# Side-chain requirements of a minibinder against a HotDog domain

The target is an acyl-CoA thioesterase-like N-terminal HotDog domain-containing protein from Sphingomonadales, possibly represented by a single domain.

Target sequence: MSFDALAAQMADADEGPLSGIPYADTLGAEYRIEGDQVTLIVPYRKSLVGSPQPPRLHGGAVAGLMELAAIAQVIHQFRQEDMLPGVLPINVTVDYLRAGQTETVYAAARIVRMGRRVANVQVEAWQDERERPIAAAHMNVMLRR

Starting minibinder, 79 residues: MKKIRISARVTLKDGTVLEAESQLVSVENENTALVIPVKDEDGNPVGLAQANPKGEPSIFGIDQDKIKSVEITVEEEEE

The site combines a target strand, running from Leu88 to Tyr96, with a largely helical surface around target Tyr23, Leu27, Gly60 and Glu67. Binder strand 4 pairs with the target strand, while binder strands 5 and 6 present side chains to the helical surface.

All structures and outcomes here are computed, and remain plausible predictions untested by experiment. Each candidate introduces mutations into the best binder so far, the incumbent, and is compared with it.

## The paired strands and their surroundings

The first candidate has alanine in place of Val27 and threonine in place of Leu34, and its predicted affinity is lower. In the starting binder, Val27 on strand 3 has no steady target contact, while Leu34 on strand 4 grazes target Asn91, Val92 and Thr93. The variant cannot be placed reliably on the target. Both mutations remove hydrophobic surface, but their effects cannot be separated.

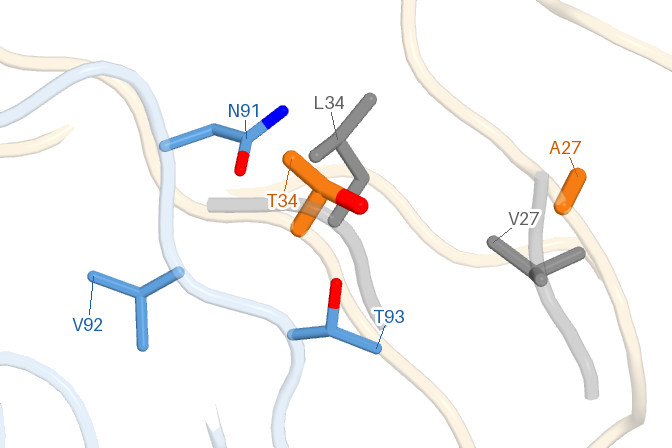
Threonine in place of Leu34 and alanine in place of Val27, with old side chains gray, new ones orange, and target Asn91, Val92 and Thr93 blue. Each close-up shows one of several predicted models, with close polar atoms joined by dashes; the text follows the consensus of the predictions, so the two can differ.

With threonine in place of Val46 and aspartate in place of Phe60, computed binding goes down. Val46 on binder strand 5 has no persistent partner, but Phe60 on strand 6 lies against target Leu27, His58, Gly60 and Ala61. No dependable complex emerges, plausibly because a carboxylate is costly to bury where an aromatic ring fits.

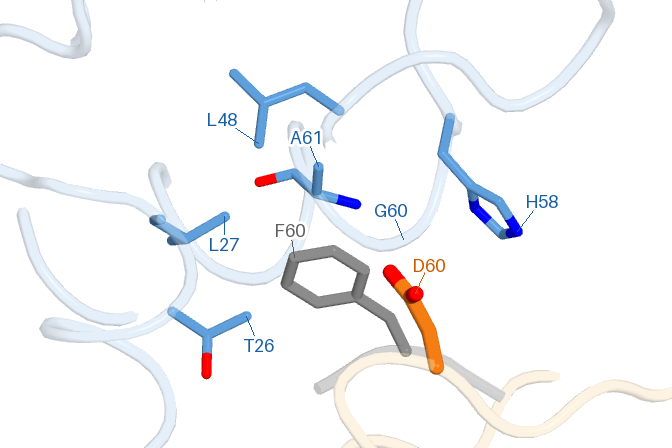
Aspartate in place of Phe60, beside target Leu27, His58, Gly60 and Ala61.

Histidine in place of Val27 underperforms in silico, leaving the binding mode uncertain. The valine has no steady target contact to explain this. Since β-branched residues favor strands, it may instead support the binder's own sheet.

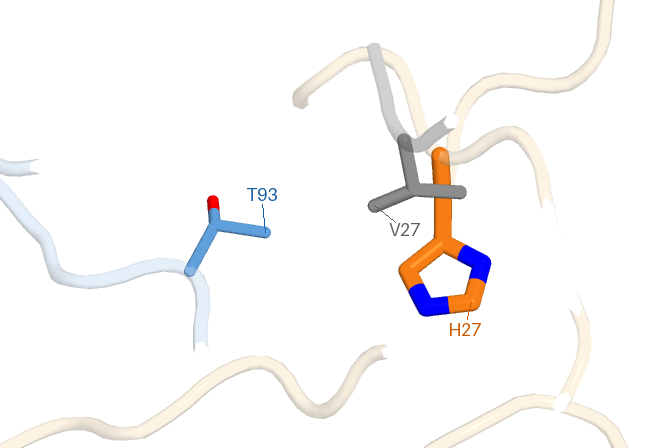
Histidine in place of Val27, with target Thr93.

Lysine in place of Thr32, together with phenylalanine in place of Leu34, is predicted to be deleterious. Thr32, in a binder loop, hydrogen-bonds to target Asp95. Lysine could in principle pair with that aspartate, but the variant has no well-defined placement. Either losing the short hydroxyl side chain or adding bulk to strand 4 could be responsible.

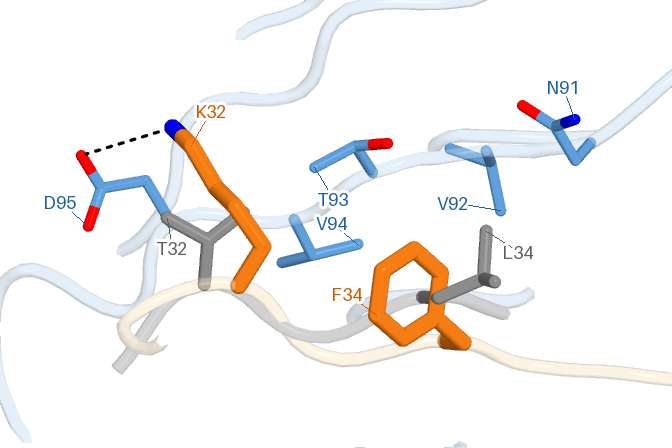
Lysine in place of Thr32 and phenylalanine in place of Leu34, along target Asn91 to Asp95.

Isoleucine in place of Val35 is expected to hurt. This strand 4 valine forms a backbone hydrogen bond with target Val92 and fits against target Ala63 and Val94. An extra methylene is enough to make the docking uncertain, suggesting little spare room.

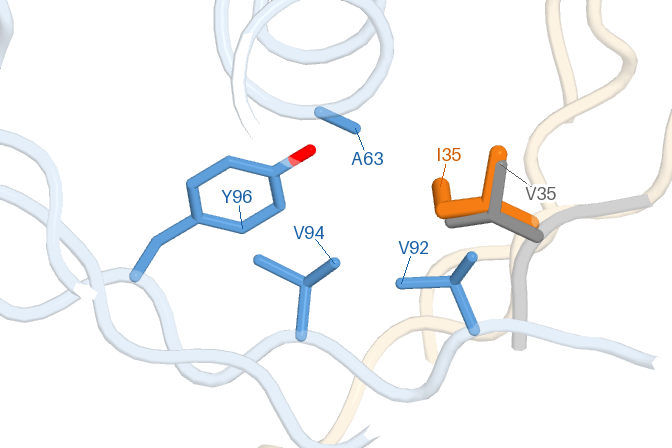
Isoleucine in place of Val35, among target Ala63, Val92, Val94 and Tyr96.

For valine in place of Leu34, predicted affinity is higher, and this candidate becomes the incumbent. The valine only brushes target Val92. Elsewhere, binder Gln23 gains hydrogen bonds to target Asn91 and the backbone of target Ile90, and binder Val25 meets that same Asn91, although binder Val35 loses its packing against target Ala63 and Val94. A compact, strand-favoring residue may let this edge of the binder settle closer.

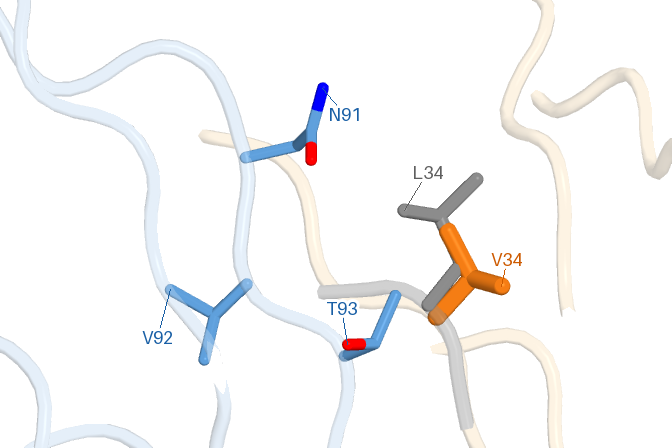
Valine in place of Leu34, opposite target Asn91, Val92 and Thr93.

## The approach to target Pro22 and Tyr23

Isoleucine in place of Pro45 lowers computed binding. The proline, in a binder loop, rests on target Met1, and isoleucine additionally reaches target Tyr23 and Pro89. However, binder Leu48 loses its own contact with Tyr23. The added packing may not repay that loss or the loss of proline's rigidity.

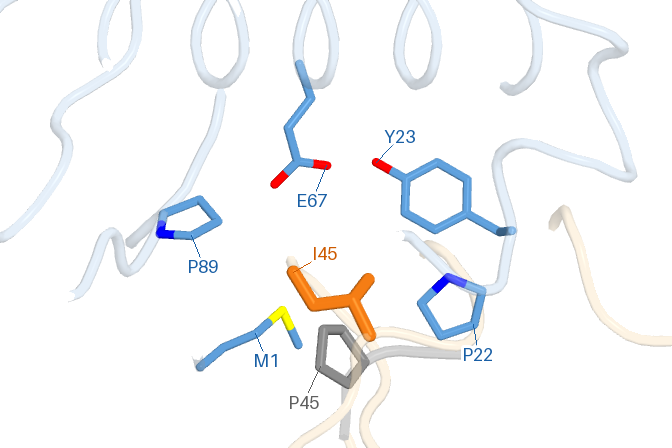
Isoleucine in place of Pro45, near target Met1, Tyr23 and Pro89.

A candidate with isoleucine in place of Val46 underperforms in silico. Valine skims target Tyr23, isoleucine also skims target Pro22, and binder Val35 regains contact with target Ala63. These small gains do not explain the decline.

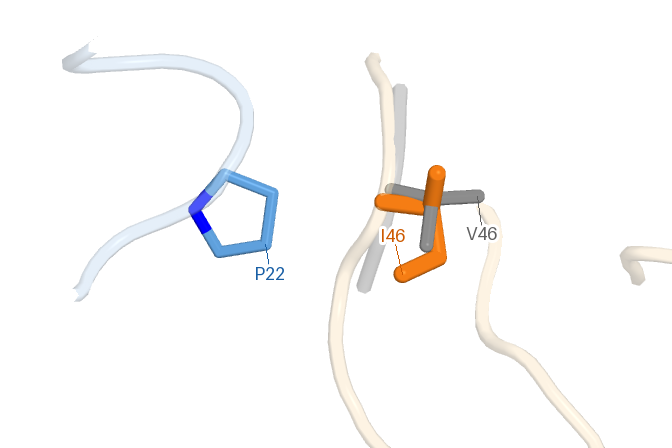
Isoleucine in place of Val46, beside target Pro22.

When isoleucine in place of Val46 is combined with alanine in place of Pro57, predicted affinity is much higher, and both mutations are carried forward. Ile46 only grazes target Tyr23, and neither residue at binder position 57 steadily touches the target. Binder Val35 gains packing against target Val92 and Val94, and the backbone of binder Ile59 hydrogen-bonds to target His58. Meanwhile, binder Gln23 loses its bond to target Ile90, and binder Ala33 its packing against target Tyr96.

Only Ala57 distinguishes this candidate from the preceding one, so it accounts for the difference when Ile46 is present. Removing proline restores a backbone NH and may let strand 6 adopt a more regular shape.

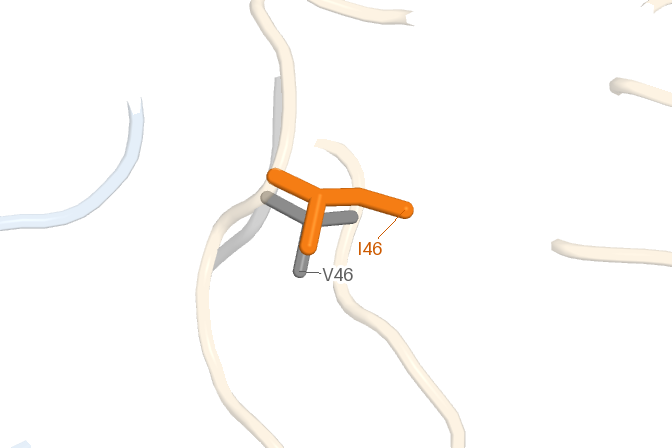
Isoleucine in place of Val46, with no target residue near enough to draw.

## The helical surface and its borders

Methionine in place of Phe60 sends computed binding sharply down. In the incumbent, the ring covers target Thr26, Leu27, His58, Gly60 and Ala61, whereas methionine yields no credible bound arrangement. Hydrophobicity alone seems insufficient. A flat, rigid ring probably suits the surface over a glycine better than a flexible chain does.

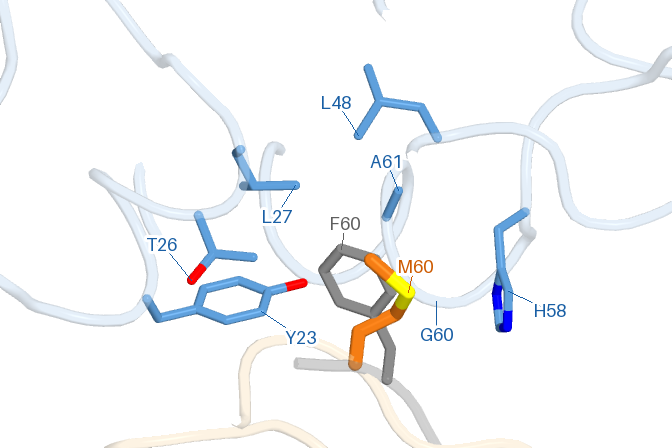
Methionine in place of Phe60, facing target Thr26, Leu27, His58, Gly60 and Ala61.

Arginine in place of Ala33 with lysine in place of Leu48 is predicted to be strongly deleterious. Binder Ala33 shares a backbone hydrogen bond with target Val94, and binder Leu48, on strand 5, leans on target Tyr23. The variant's position is unresolved. Long, charged side chains could crowd the strand pairing, spoil the nonpolar contact, or both.

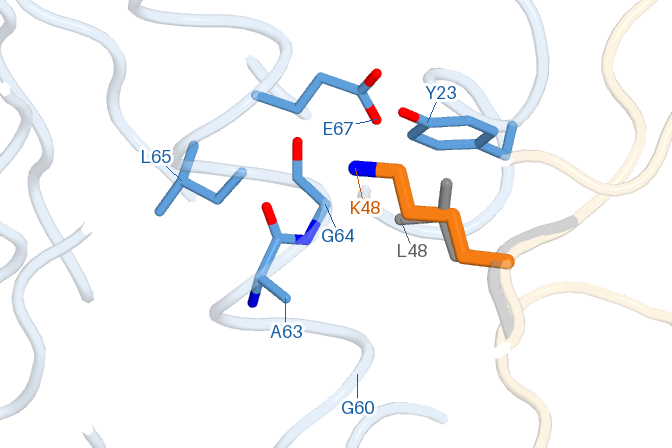
Lysine in place of binder Leu48, laid onto the earlier design's pose near target Tyr23, Gly64 and Glu67.

With isoleucine in place of Val25 and leucine in place of Phe60, predicted affinity is far lower. Val25, on binder strand 3, lightly touches target Asn91 and Thr93, while Phe60 occupies the patch around target Gly60. No reliable complex is obtained. Loss of the ring is the likelier cause given the methionine result, though neither mutation is isolated here.

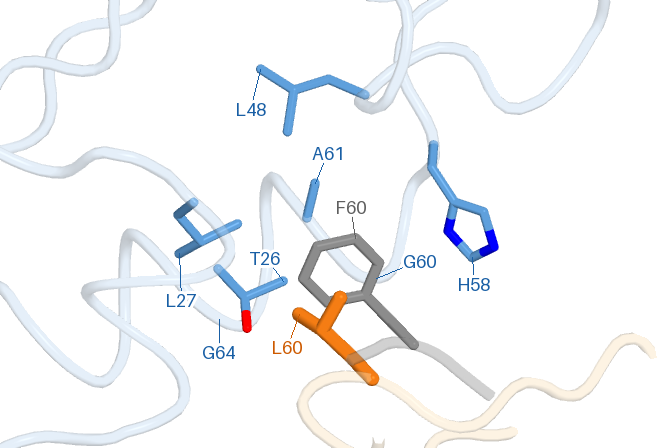
Leucine in place of Phe60, with target Leu27, His58, Gly60 and Ala61.

Glutamate in place of Asn44 is predicted to be neutral and is not retained. The asparagine, in a binder loop, has no stable partner, and glutamate merely brushes target Met1. The new charge probably stays in solvent.

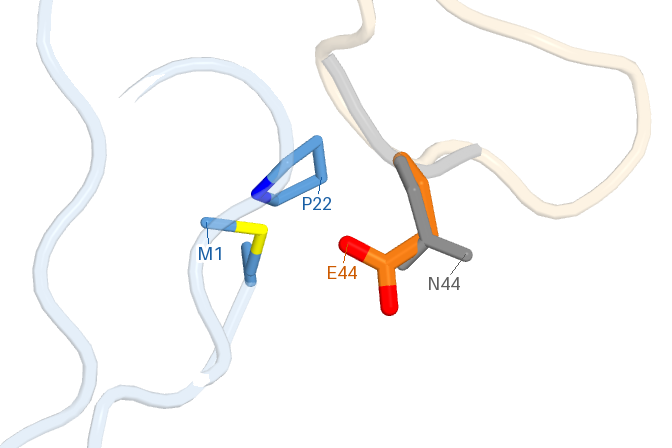
Glutamate in place of Asn44, near target Met1 and Pro22.

The candidate with threonine in place of Pro37 and asparagine in place of Glu56 outperforms the incumbent in silico and replaces it. Neither original residue contacts the target consistently, nor does Asn56 on strand 6, while Thr37 on strand 4 just reaches target Glu67. Exchanging proline for a strand-favoring residue may steady the paired strand, but the lost charge at position 56 could also contribute.

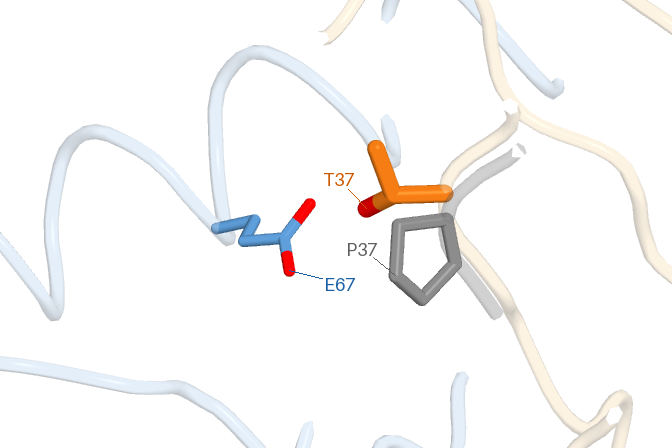
Threonine in place of Pro37, beside target Glu67.

Threonine in place of Ala33 and glutamine in place of Phe60 are together expected to hurt severely. The mutations affect both the backbone pairing with target Val94 and the aromatic cover over target Gly60, and no trustworthy placement results. A polar amide is probably a poor substitute for the ring, although branching at position 33 may also interfere.

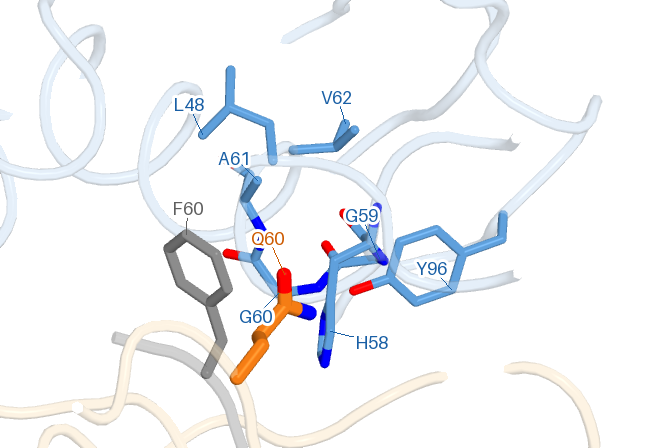
Glutamine in place of Phe60, laid onto the earlier design's pose by target Leu48, His58, Gly60 and Ala61.

## The target's amino-terminal region

Glutamate in place of Asn44, tried on the updated incumbent, leaves computed binding about level. Asparagine now skims target Met1 and Pro22, and glutamate skims only Pro22. Such marginal contacts appear to matter little, and Asn44 stays.

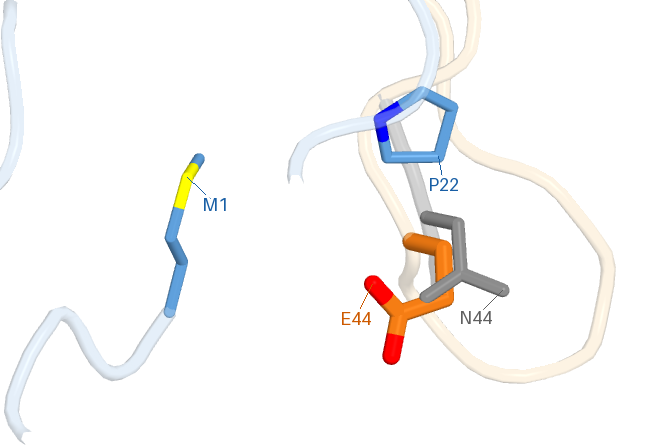
Glutamate in place of Asn44, shown with target Met1 and Pro22.

With glutamine in place of Pro45 and threonine in place of Ser58, the design underperforms in silico by a wide margin. Gln45 keeps proline's contact with target Tyr23, gives up target Met1 and hydrogen-bonds to target Glu67. Either residue at position 58, on strand 6, only grazes target His58. The binder shifts, so that its Phe60 reaches target Tyr23 and its Ile59 loses the backbone bond to target His58. The new contacts apparently fail to offset this displacement, which could stem from either mutation.

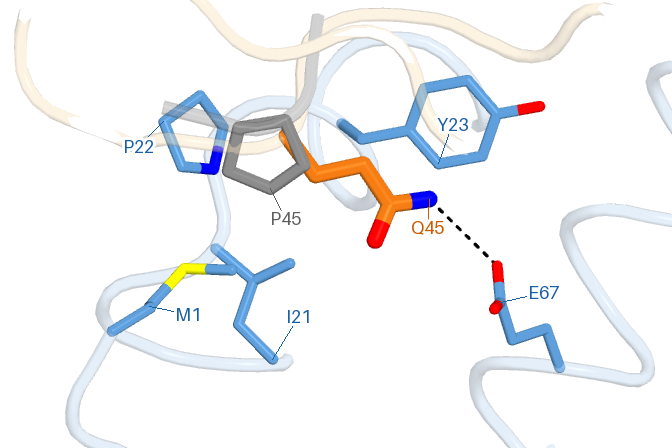
Glutamine in place of Pro45, among target Met1, Tyr23 and Glu67.

Valine in place of Ile46, a reversion, makes predicted affinity much lower. Isoleucine by now sits against target Pro22, whereas valine makes no lasting contact, and binder Val35 also loses its packing against target Val94. Since isoleucine is unfavorable when first introduced alone, its value seems to depend on the surrounding binder, perhaps on Ala57 helping to position it.

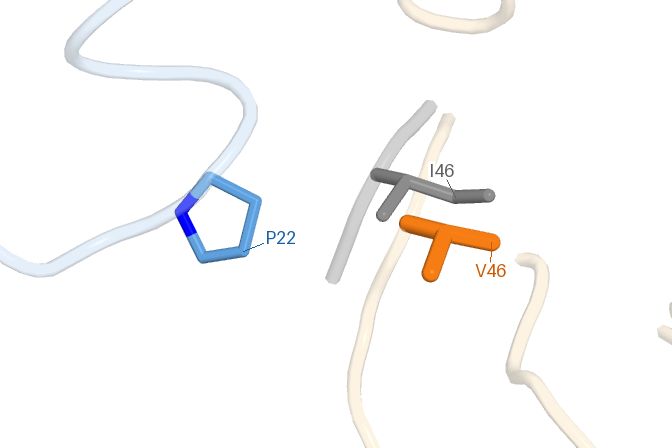
Valine in place of Ile46, beside target Pro22.

Phenylalanine in place of Lys39 is predicted to be beneficial and is kept. The strand 4 lysine has no steady partner, but the ring nestles against target Phe3 and Leu88, probably burying nonpolar surface that lysine leaves unused. Binder Thr37 gains a hydrogen bond to target Glu67, and binder Pro45 exchanges target Met1 for target Ser2 and Phe3.

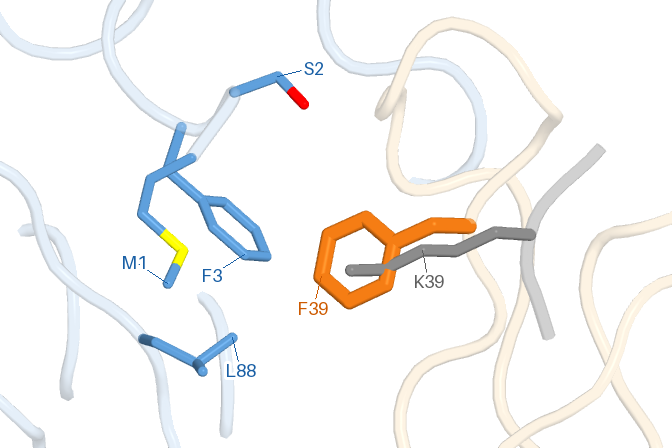
Phenylalanine in place of Lys39, with target Met1, Ser2, Phe3 and Leu88.

## The interface as a whole

This last candidate is the best design overall, with far higher predicted affinity than the start and a confidently modelled interface. Its retained mutations give the binder Val34, Thr37, Phe39, Ile46, Asn56 and Ala57.

Final sequence: MKKIRISARVTLKDGTVLEAESQLVSVENENTAVVITVFDEDGNPIGLAQANPKGNASIFGIDQDKIKSVEITVEEEEE

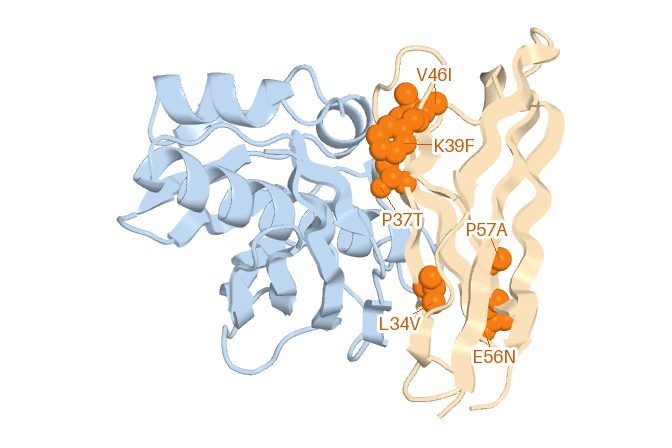
The final complex, with the target pale blue, the binder pale orange and side chains that differ from the start as orange spheres.

Along the target strand, the predictions favor backbone pairing through compact residues, with binder Ala33 opposite target Val94, binder Val35 opposite target Val92, and valine between them at position 34. Polar side chains secure the margins: binder Gln23, Thr32, Thr37 and Gln50 hydrogen-bond to target Asn91, Asp95, Glu67 and Tyr96, respectively.

Beyond that pairing, they favor nonpolar side chains of particular shapes. Binder Phe60 covers the patch around target Gly60, and binder Phe39 meets target Phe3 and Leu88. Binder Pro45, Ile46 and Leu48 gather around target Pro22 and Tyr23, with isoleucine favored only in designs that also have alanine in place of Pro57.

The predictions argue against replacing the ring at binder position 60, enlarging Val35, or exchanging Val27 or Pro45. On the weaker evidence of paired mutations, they also discourage long, charged residues at binder positions 32, 33 and 48. Proline is best judged by its location, since the favored designs shed it from strands 4 and 6 but keep it in the loop that meets the target.